Substitutions in a minibinder against methionine--tRNA ligase

The target was methionine--tRNA ligase from a candidate phylum of bacteria, possibly a single domain of the enzyme.

Target sequence: MEFKPEITLKDFEKLDIRVATVLEASVVEGSDKLIRLVFDLGNGVKRQILTGMAKWYSPLDCIGKQTLILANLAPRKMMGLFSEGMLLSVGSDNNSKPILILLEDKVENGEEVH

Starting binder sequence: HPASPEQQAAEWAKINGPDGERQARLKDRFFDIQERAEAAKGNPSPELRAEIRELARQFGEIPGQPMFLRELEKLLQ

Here is the predicted structure of the unmutated complex.
Amino acid sequence: MEFKPEITLKDFEKLDIRVATVLEASVVEGSDKLIRLVFDLGNGVKRQILTGMAKWYSPLDCIGKQTLILANLAPRKMMGLFSEGMLLSVGSDNNSKPILILLEDKVENGEEVH
Amino acid sequence: HPASPEQQAAEWAKINGPDGERQARLKDRFFDIQERAEAAKGNPSPELRAEIRELARQFGEIPGQPMFLRELEKLLQ
Repeated sequence: MEFKPEITLKDFEKLDIRVATVLEASVVEGSDKLIRLVFDLGNGVKRQILTGMAKWYSPLDCIGKQTLILANLAPRKMMGLFSEGMLLSVGSDNNSKPILILLEDKVENGEEVH
Repeated sequence: HPASPEQQAAEWAKINGPDGERQARLKDRFFDIQERAEAAKGNPSPELRAEIRELARQFGEIPGQPMFLRELEKLLQ
């Protein structure tokens, strides 16, 4: 097991990791790998994020789950759709099921991870 | 196949409320401008710089999407 190089607290503080709930989920037309998720970040803020989970998850498996997103990732365009953040998950490679990170207790959407 | 610009605008309208089509067009312009600025290798023309500033101004009016504004500001540095 190899750890990543050391960072400072200042480096960690650059990451905007937030609690968010999946409001909508759908397949991505033309892709058998992407799921489109719409997250509620609270205070009327919503984010569309595309994630490579379709091999293991249906859209219905995702709706209502409260999880963690990286909210300050540079936006990307994928399959003609915008992806405005990144869903955090646990997995070893692209051929392994990504395991969702769920919260022990419900918290308000938009809460920051420290 | 990739989603058409019309399909993309419809999807953004669903998540961005009554201003969704305008926001979708601004996001399309963002990626076009980003590509053009990258092709300029850090020396965008005065005309392209003016386009970047105007788009940044418009994104400043959109709540909850600060990463687009931040990326545009980087292109002007």

All structures and binding outcomes here were computed, and none rests on a laboratory measurement.

Variant 1. The substitution p.Gln7His changed a residue in the binder's first helix that had no steady contact with the target. Computed binding stayed about level. The histidine found no partner either, which probably explains the tolerance, and the parent sequence was kept.

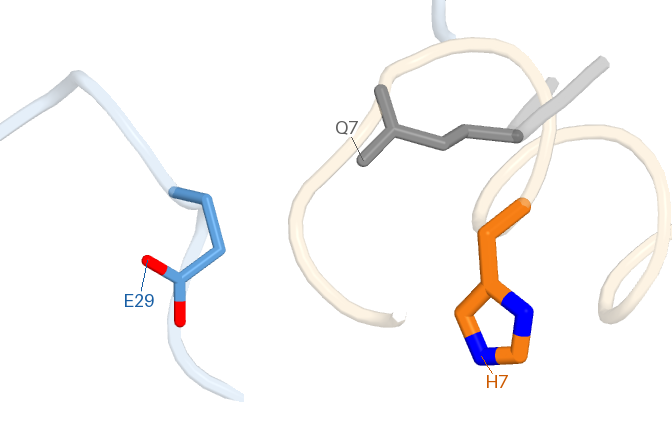
Binder substitution p.Gln7His near target Glu29, with the old side chain gray, the new one orange and target residues blue. Throughout, dashed lines are the polar contacts of just the one model drawn; the discussion ignores those that don't recur across predictions.

Variant 2. In the same helix, p.Ile15Asn replaced a side chain that lay against target Val38. The predicted effect was negative, and the variant was dropped. No reliable pose emerged, so its contacts were unknown, but a polar amide is plausibly a poorer neighbor for valine than isoleucine is.

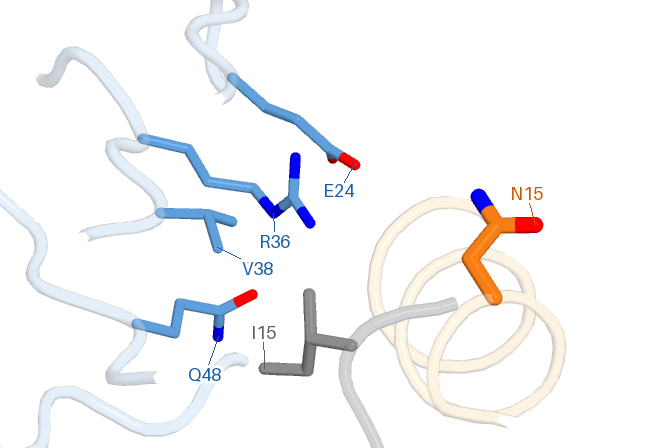
Substitution p.Ile15Asn, laid onto the earlier pose, with target Glu24, Arg36, Val38 and Gln48.

Variant 3. Binder Gln8, which hydrogen-bonded to the backbone of target Gly80 and rested on Phe82, was shortened by p.Gln8Asn. The modelled interface improved, making this the parent sequence. Asn8 kept both contacts, while binder Glu11 settled against target Arg36 and neared the like-charged Glu24. The shorter amide may have let the helix seat differently.

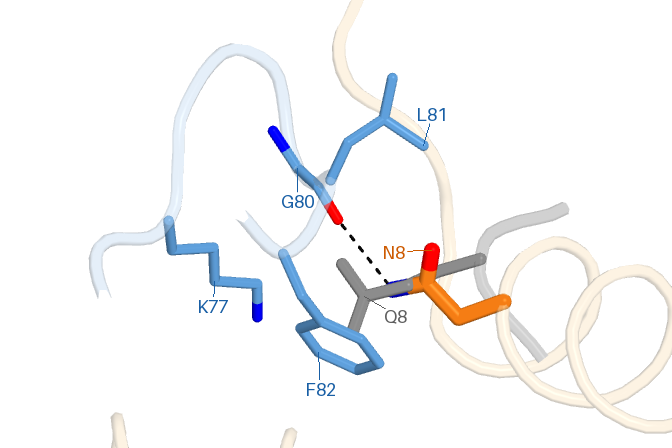
Substitution p.Gln8Asn with target Lys77, Gly80, Leu81 and Phe82.

Variant 4. Two substitutions, p.Met67Gln and p.Phe68Tyr, were made in the fourth helix. Met67 had touched target Arg47 and Pro75, and Phe68 had touched Pro75 and Glu84. Computed binding went up sharply, and both were carried forward. Gln67 hydrogen-bonded to Arg47 and Tyr68 to Glu84, each retaining Pro75, which binder Phe30 now also reached. Pairing polar groups with these charges while still covering the proline probably helped, though neither substitution could be credited alone.

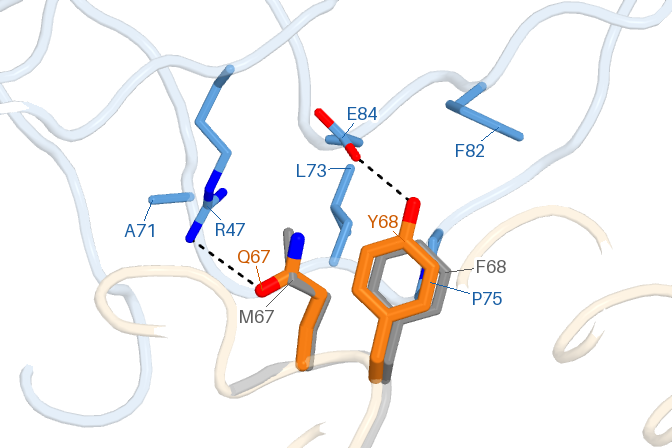
Substitutions p.Met67Gln and p.Phe68Tyr with target Arg47, Ala71, Leu73, Pro75, Phe82 and Glu84.

Variant 5. This variant combined p.Asp28Ile and p.Gln65Glu. Asp28, in the second helix, had formed a salt bridge with target Lys77 and touched Phe82; Gln65, in a loop, had hydrogen-bonded to the Lys46 backbone. The modelled interface deteriorated badly, and neither was kept. In a different pose, Ile28 met Pro75, and Glu65 paired with Arg47 but lay near the like-charged Glu84. Either the lost salt bridge or the repulsion could have contributed.

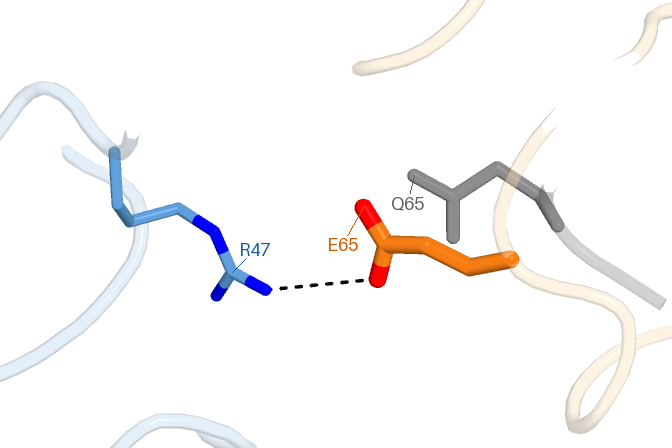
Substitution p.Gln65Glu with target Arg47, the old binder laid onto the new pose.

Variant 6. The reversion p.Asn8Gln altered the residue touching target Gly80 and Phe82. Predicted affinity hardly moved, so Asn8 stayed. Gln8 hydrogen-bonded to Gln48 and the Phe82 backbone and lay against Leu81 and Phe82, while the binder's N-terminus moved from Met79 and Gly80 to Val27 and Glu29. The earlier advantage of asparagine therefore seemed to depend on the surrounding sequence.

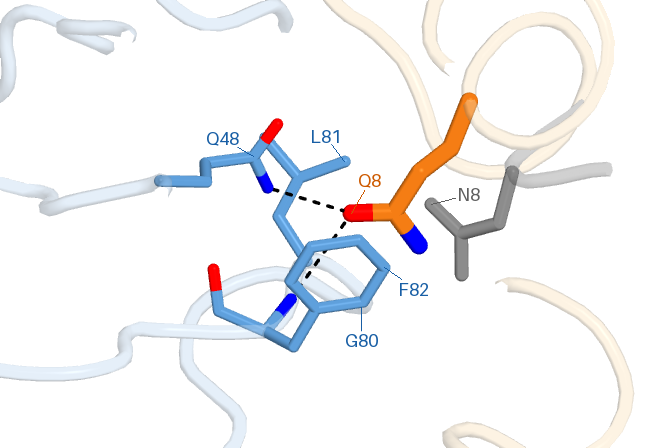
Substitution p.Asn8Gln with target Gln48, Gly80, Leu81 and Phe82.

Variant 7. With p.Asp28His, the aspartate that paired with target Lys77 and touched Phe82 was changed alone. This was expected to reduce affinity greatly and was discarded. His28 only grazed those residues, and the hydrogen bond from binder Asn16 to target Lys46 was among the contacts lost elsewhere. A largely neutral ring presumably could not replace a carboxylate opposite lysine.

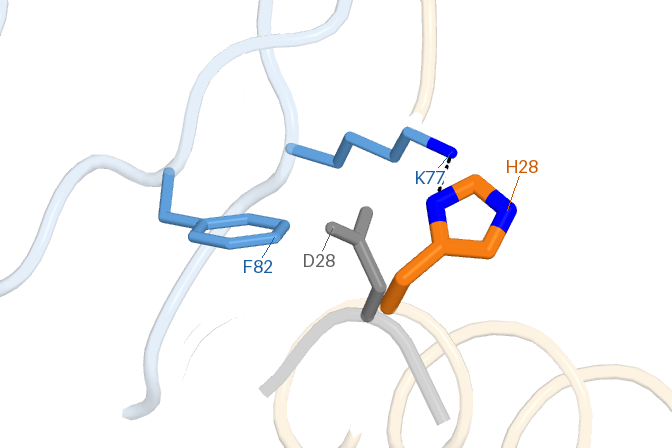
Substitution p.Asp28His with target Lys77 and Phe82.

Variant 8. In the first helix, p.Trp12Arg replaced an indole that rested on target Gln48. Computed binding fell steeply, and Trp12 was retained. Arg12 reached Gly80, Leu81 and Phe82 but brought its positive charge close to Lys77, and the binder's N-terminus left Met79. Repulsion and the loss of a broad aromatic surface were both plausible causes.

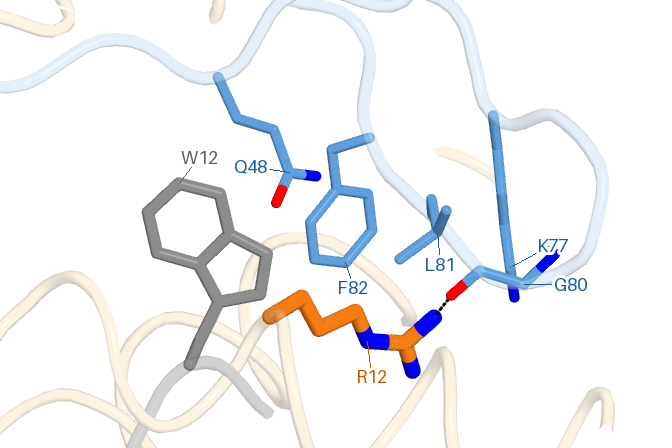
Substitution p.Trp12Arg with target Gln48, Lys77, Gly80, Leu81 and Phe82, the old binder laid onto the new pose.

Variant 9. Next, p.Gln65Glu was made alone, at the residue bonded to the backbone of target Lys46. The predicted effect was roughly neutral, leaving the parent sequence in place. Glu65 lost that bond and sat near Glu84, perhaps offset by new contacts from binder Trp12 to Glu84 and Gln67 to Asn72. This pointed to p.Asp28Ile, alone or in combination, as the likelier problem in variant 5.

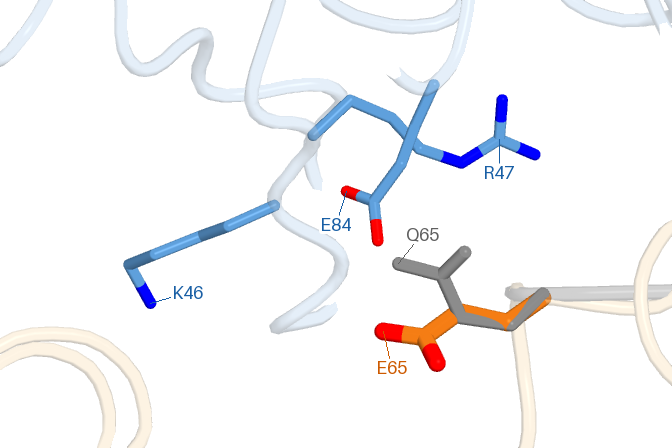
Substitution p.Gln65Glu with target Lys46, Arg47 and Glu84.

Variant 10. Two acids were replaced in p.Glu11His and p.Asp28Met: Glu11 had paired with target Arg36 near Glu24, and Asp28 with Lys77 beside Phe82. Together they were expected to hurt binding and were set aside. His11 scarcely reached Arg36, Met28 lay against Lys77, and the binder's N-terminus shifted toward Val27. Losing two salt bridges probably mattered, in unknown proportions.

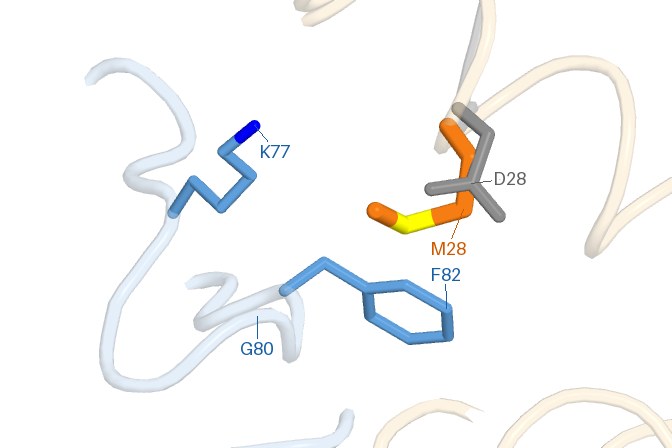
Substitution p.Asp28Met with target Lys77, Gly80 and Phe82.

Variant 11. Ile15, which in this parent sequence touched target Lys46, was changed by p.Ile15Asp. The modelled interface deteriorated markedly, so isoleucine stayed. Asp15 formed a salt bridge with Arg36, but the binder's N-terminus left Met79 for Glu29. Together with variant 2, this suggested that nonpolar bulk served position 15 better than a short polar group.

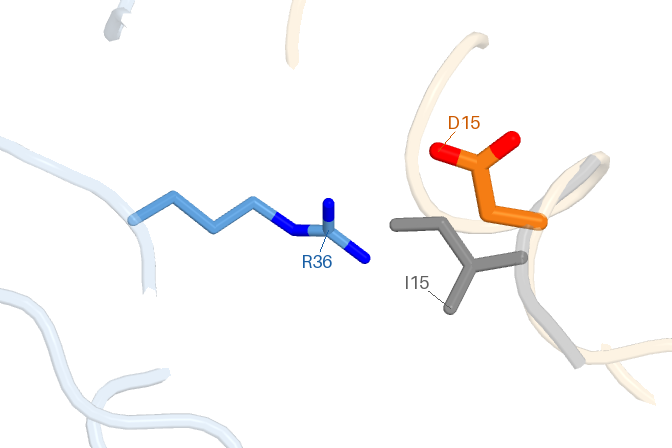
Substitution p.Ile15Asp with target Arg36, the old binder laid onto the new pose.

Variant 12. In the second helix, p.Phe31Tyr added a hydroxyl to a ring lying across target Pro75, Arg76, Lys77 and Phe82. Computed binding went down, and the variant was not adopted. Tyr31 kept all four contacts and hydrogen-bonded to the Arg76 backbone, while the bond from binder Asn16 to target Lys46 disappeared. The local contacts did not explain the decline.

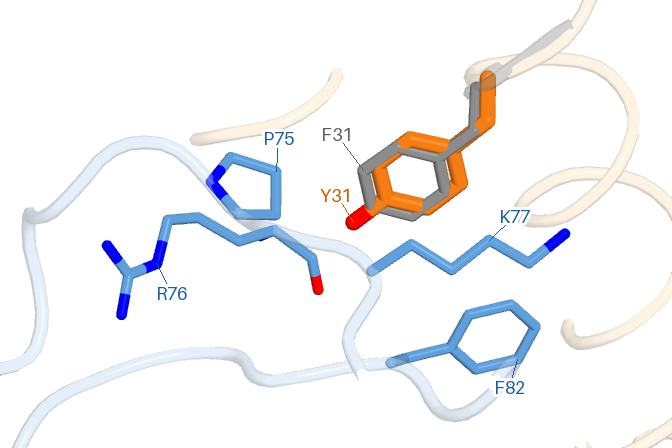
Substitution p.Phe31Tyr with target Pro75, Arg76, Lys77 and Phe82.

Variant 13. The pair p.Lys27Gln and p.Gln65Asp altered a lysine that touched target Phe82 and paired with Glu84, and the glutamine bonded to the Lys46 backbone. The predicted effect was strongly negative; both were discarded. Gln27 kept Phe82 but had only a hydrogen bond to Glu84. Asp65 touched Val45 and paired with Arg47, which lost its bond to binder Gly64. Either the weaker link to Glu84 or the altered loop contacts could have been responsible.

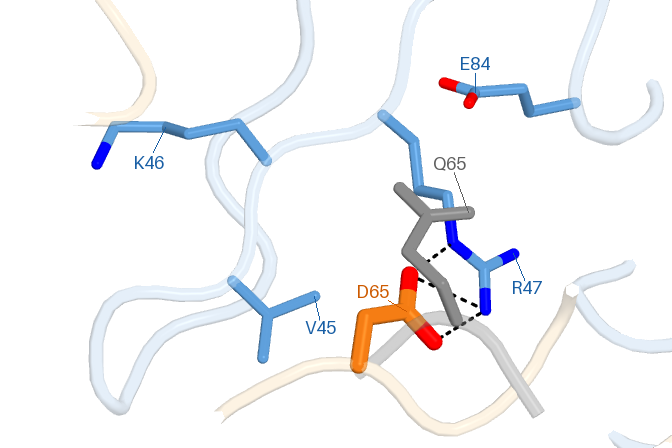
Substitution p.Gln65Asp with target Val45, Lys46, Arg47 and Glu84.

Variant 14. Binder Gly64, whose backbone hydrogen-bonded to target Arg47, gained a long side chain through p.Gly64Arg. This was expected to hurt considerably, and glycine was kept. Arg64 touched Val45, but the Arg47 bond vanished, as did those from binder Asn16 and Gln65 to target Lys46. The loop may need glycine's small size or backbone freedom.

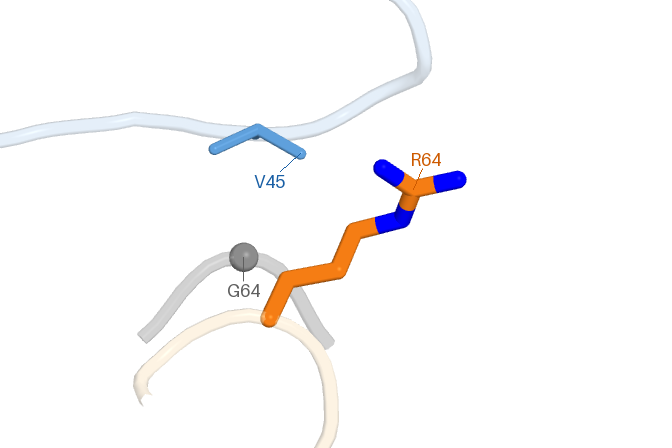
Substitution p.Gly64Arg with target Val45.

Variant 15. With p.Tyr68Lys, the binder lost a ring that lay on target Pro75 and hydrogen-bonded to Glu84. Computed binding dropped heavily, and Tyr68 remained. The pose was too uncertain to assign contacts. Although lysine could in principle pair with glutamate, aromatic cover for the proline was probably more valuable.

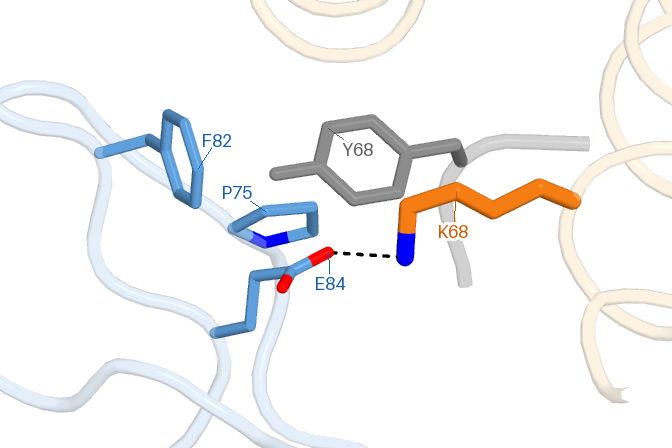
Substitution p.Tyr68Lys with target Pro75, Phe82 and Glu84.

Variant 16. Another ring on target Pro75, this one in the second helix, was exchanged in p.Phe30Arg. A large loss of affinity was predicted, so the parent sequence stood. Arg30 still touched Pro75, but binder Glu71 left target Ala74 and binder Asn16 lost its bond to Lys46. A flexible, charged chain probably supported this nonpolar patch less well.

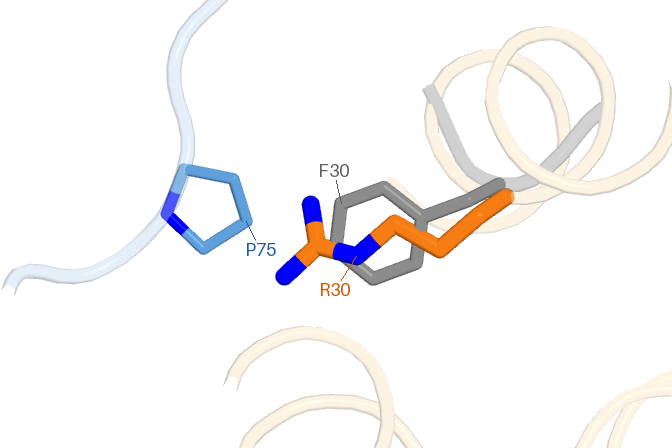
Substitution p.Phe30Arg with target Pro75.

Variant 17. The substitution p.Phe31Val shrank the side chain spanning target Pro75, Arg76, Lys77 and Phe82. The modelled interface deteriorated severely, and the variant was rejected. No dependable pose was obtained. Valine was presumably too small to cover that surface; given the tyrosine result, the site seemed to favor phenylalanine quite specifically.

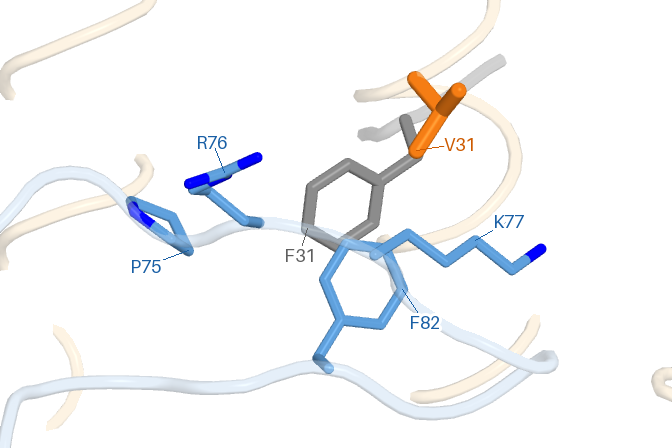
Substitution p.Phe31Val with target Pro75, Arg76, Lys77 and Phe82.

Variant 18. In the binder's loop, p.Pro63Lys replaced a residue with no steady target contact. This was expected to enhance affinity and was carried forward. Lys63 hydrogen-bonded to the backbone of target Asn43 and lay along Val45, while binder Asn16 gained packing against Lys46. The long side chain probably extended the interface without disturbing the bonds at positions 64 and 65.

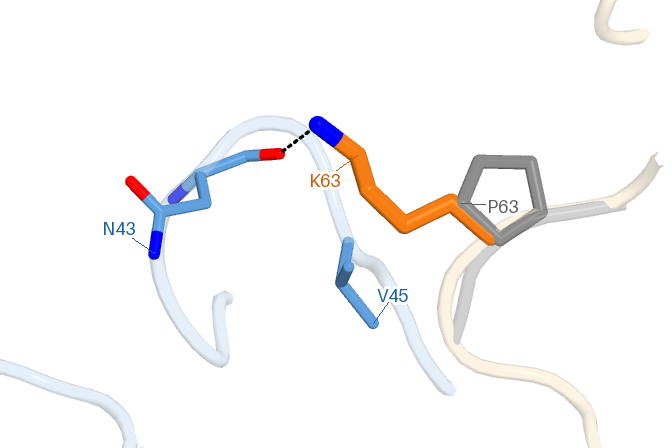
Substitution p.Pro63Lys with target Asn43 and Val45.

The best design was variant 18, carrying p.Gln8Asn, p.Pro63Lys, p.Met67Gln and p.Phe68Tyr. Its interface was modelled with confidence, and its predicted binding was far better than that of the starting binder.

Final binder sequence: HPASPEQNAAEWAKINGPDGERQARLKDRFFDIQERAEAAKGNPSPELRAEIRELARQFGEIKGQPQYLRELEKLLQ

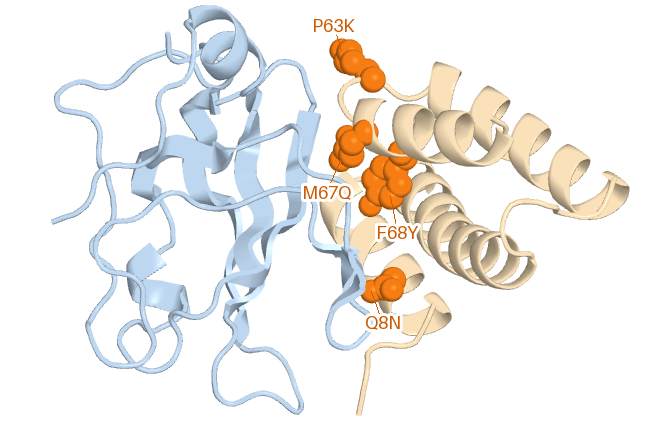
The final complex, with the target pale blue, the binder pale orange and side chains that differ from the start as orange spheres.

Against this target, the predictions favored aromatic cover of the surface around Pro75 and Phe82, supplied by binder Phe30, Phe31 and Tyr68. Around it they favored matched partners: an acid at binder position 28 for target Lys77 and, on evidence from paired substitutions only, Glu11 for Arg36, Lys27 for Glu84, and hydrogen bonds from Gln67 to Arg47 and Tyr68 to Glu84. The first helix did best with bulky Trp12 and nonpolar Ile15, and accepted either amide at position 8. The loop favored glycine at 64 and a lysine at 63 reaching target Asn43 and Val45, while position 65 tolerated glutamate.

The predictions disfavored replacing the interface rings with charged or small side chains, removing the acid at 28, placing short polar residues at 15 and enlarging Gly64. A new hydrogen bond or salt bridge was not enough on its own: the favored substitutions preserved existing target partners as they added contacts.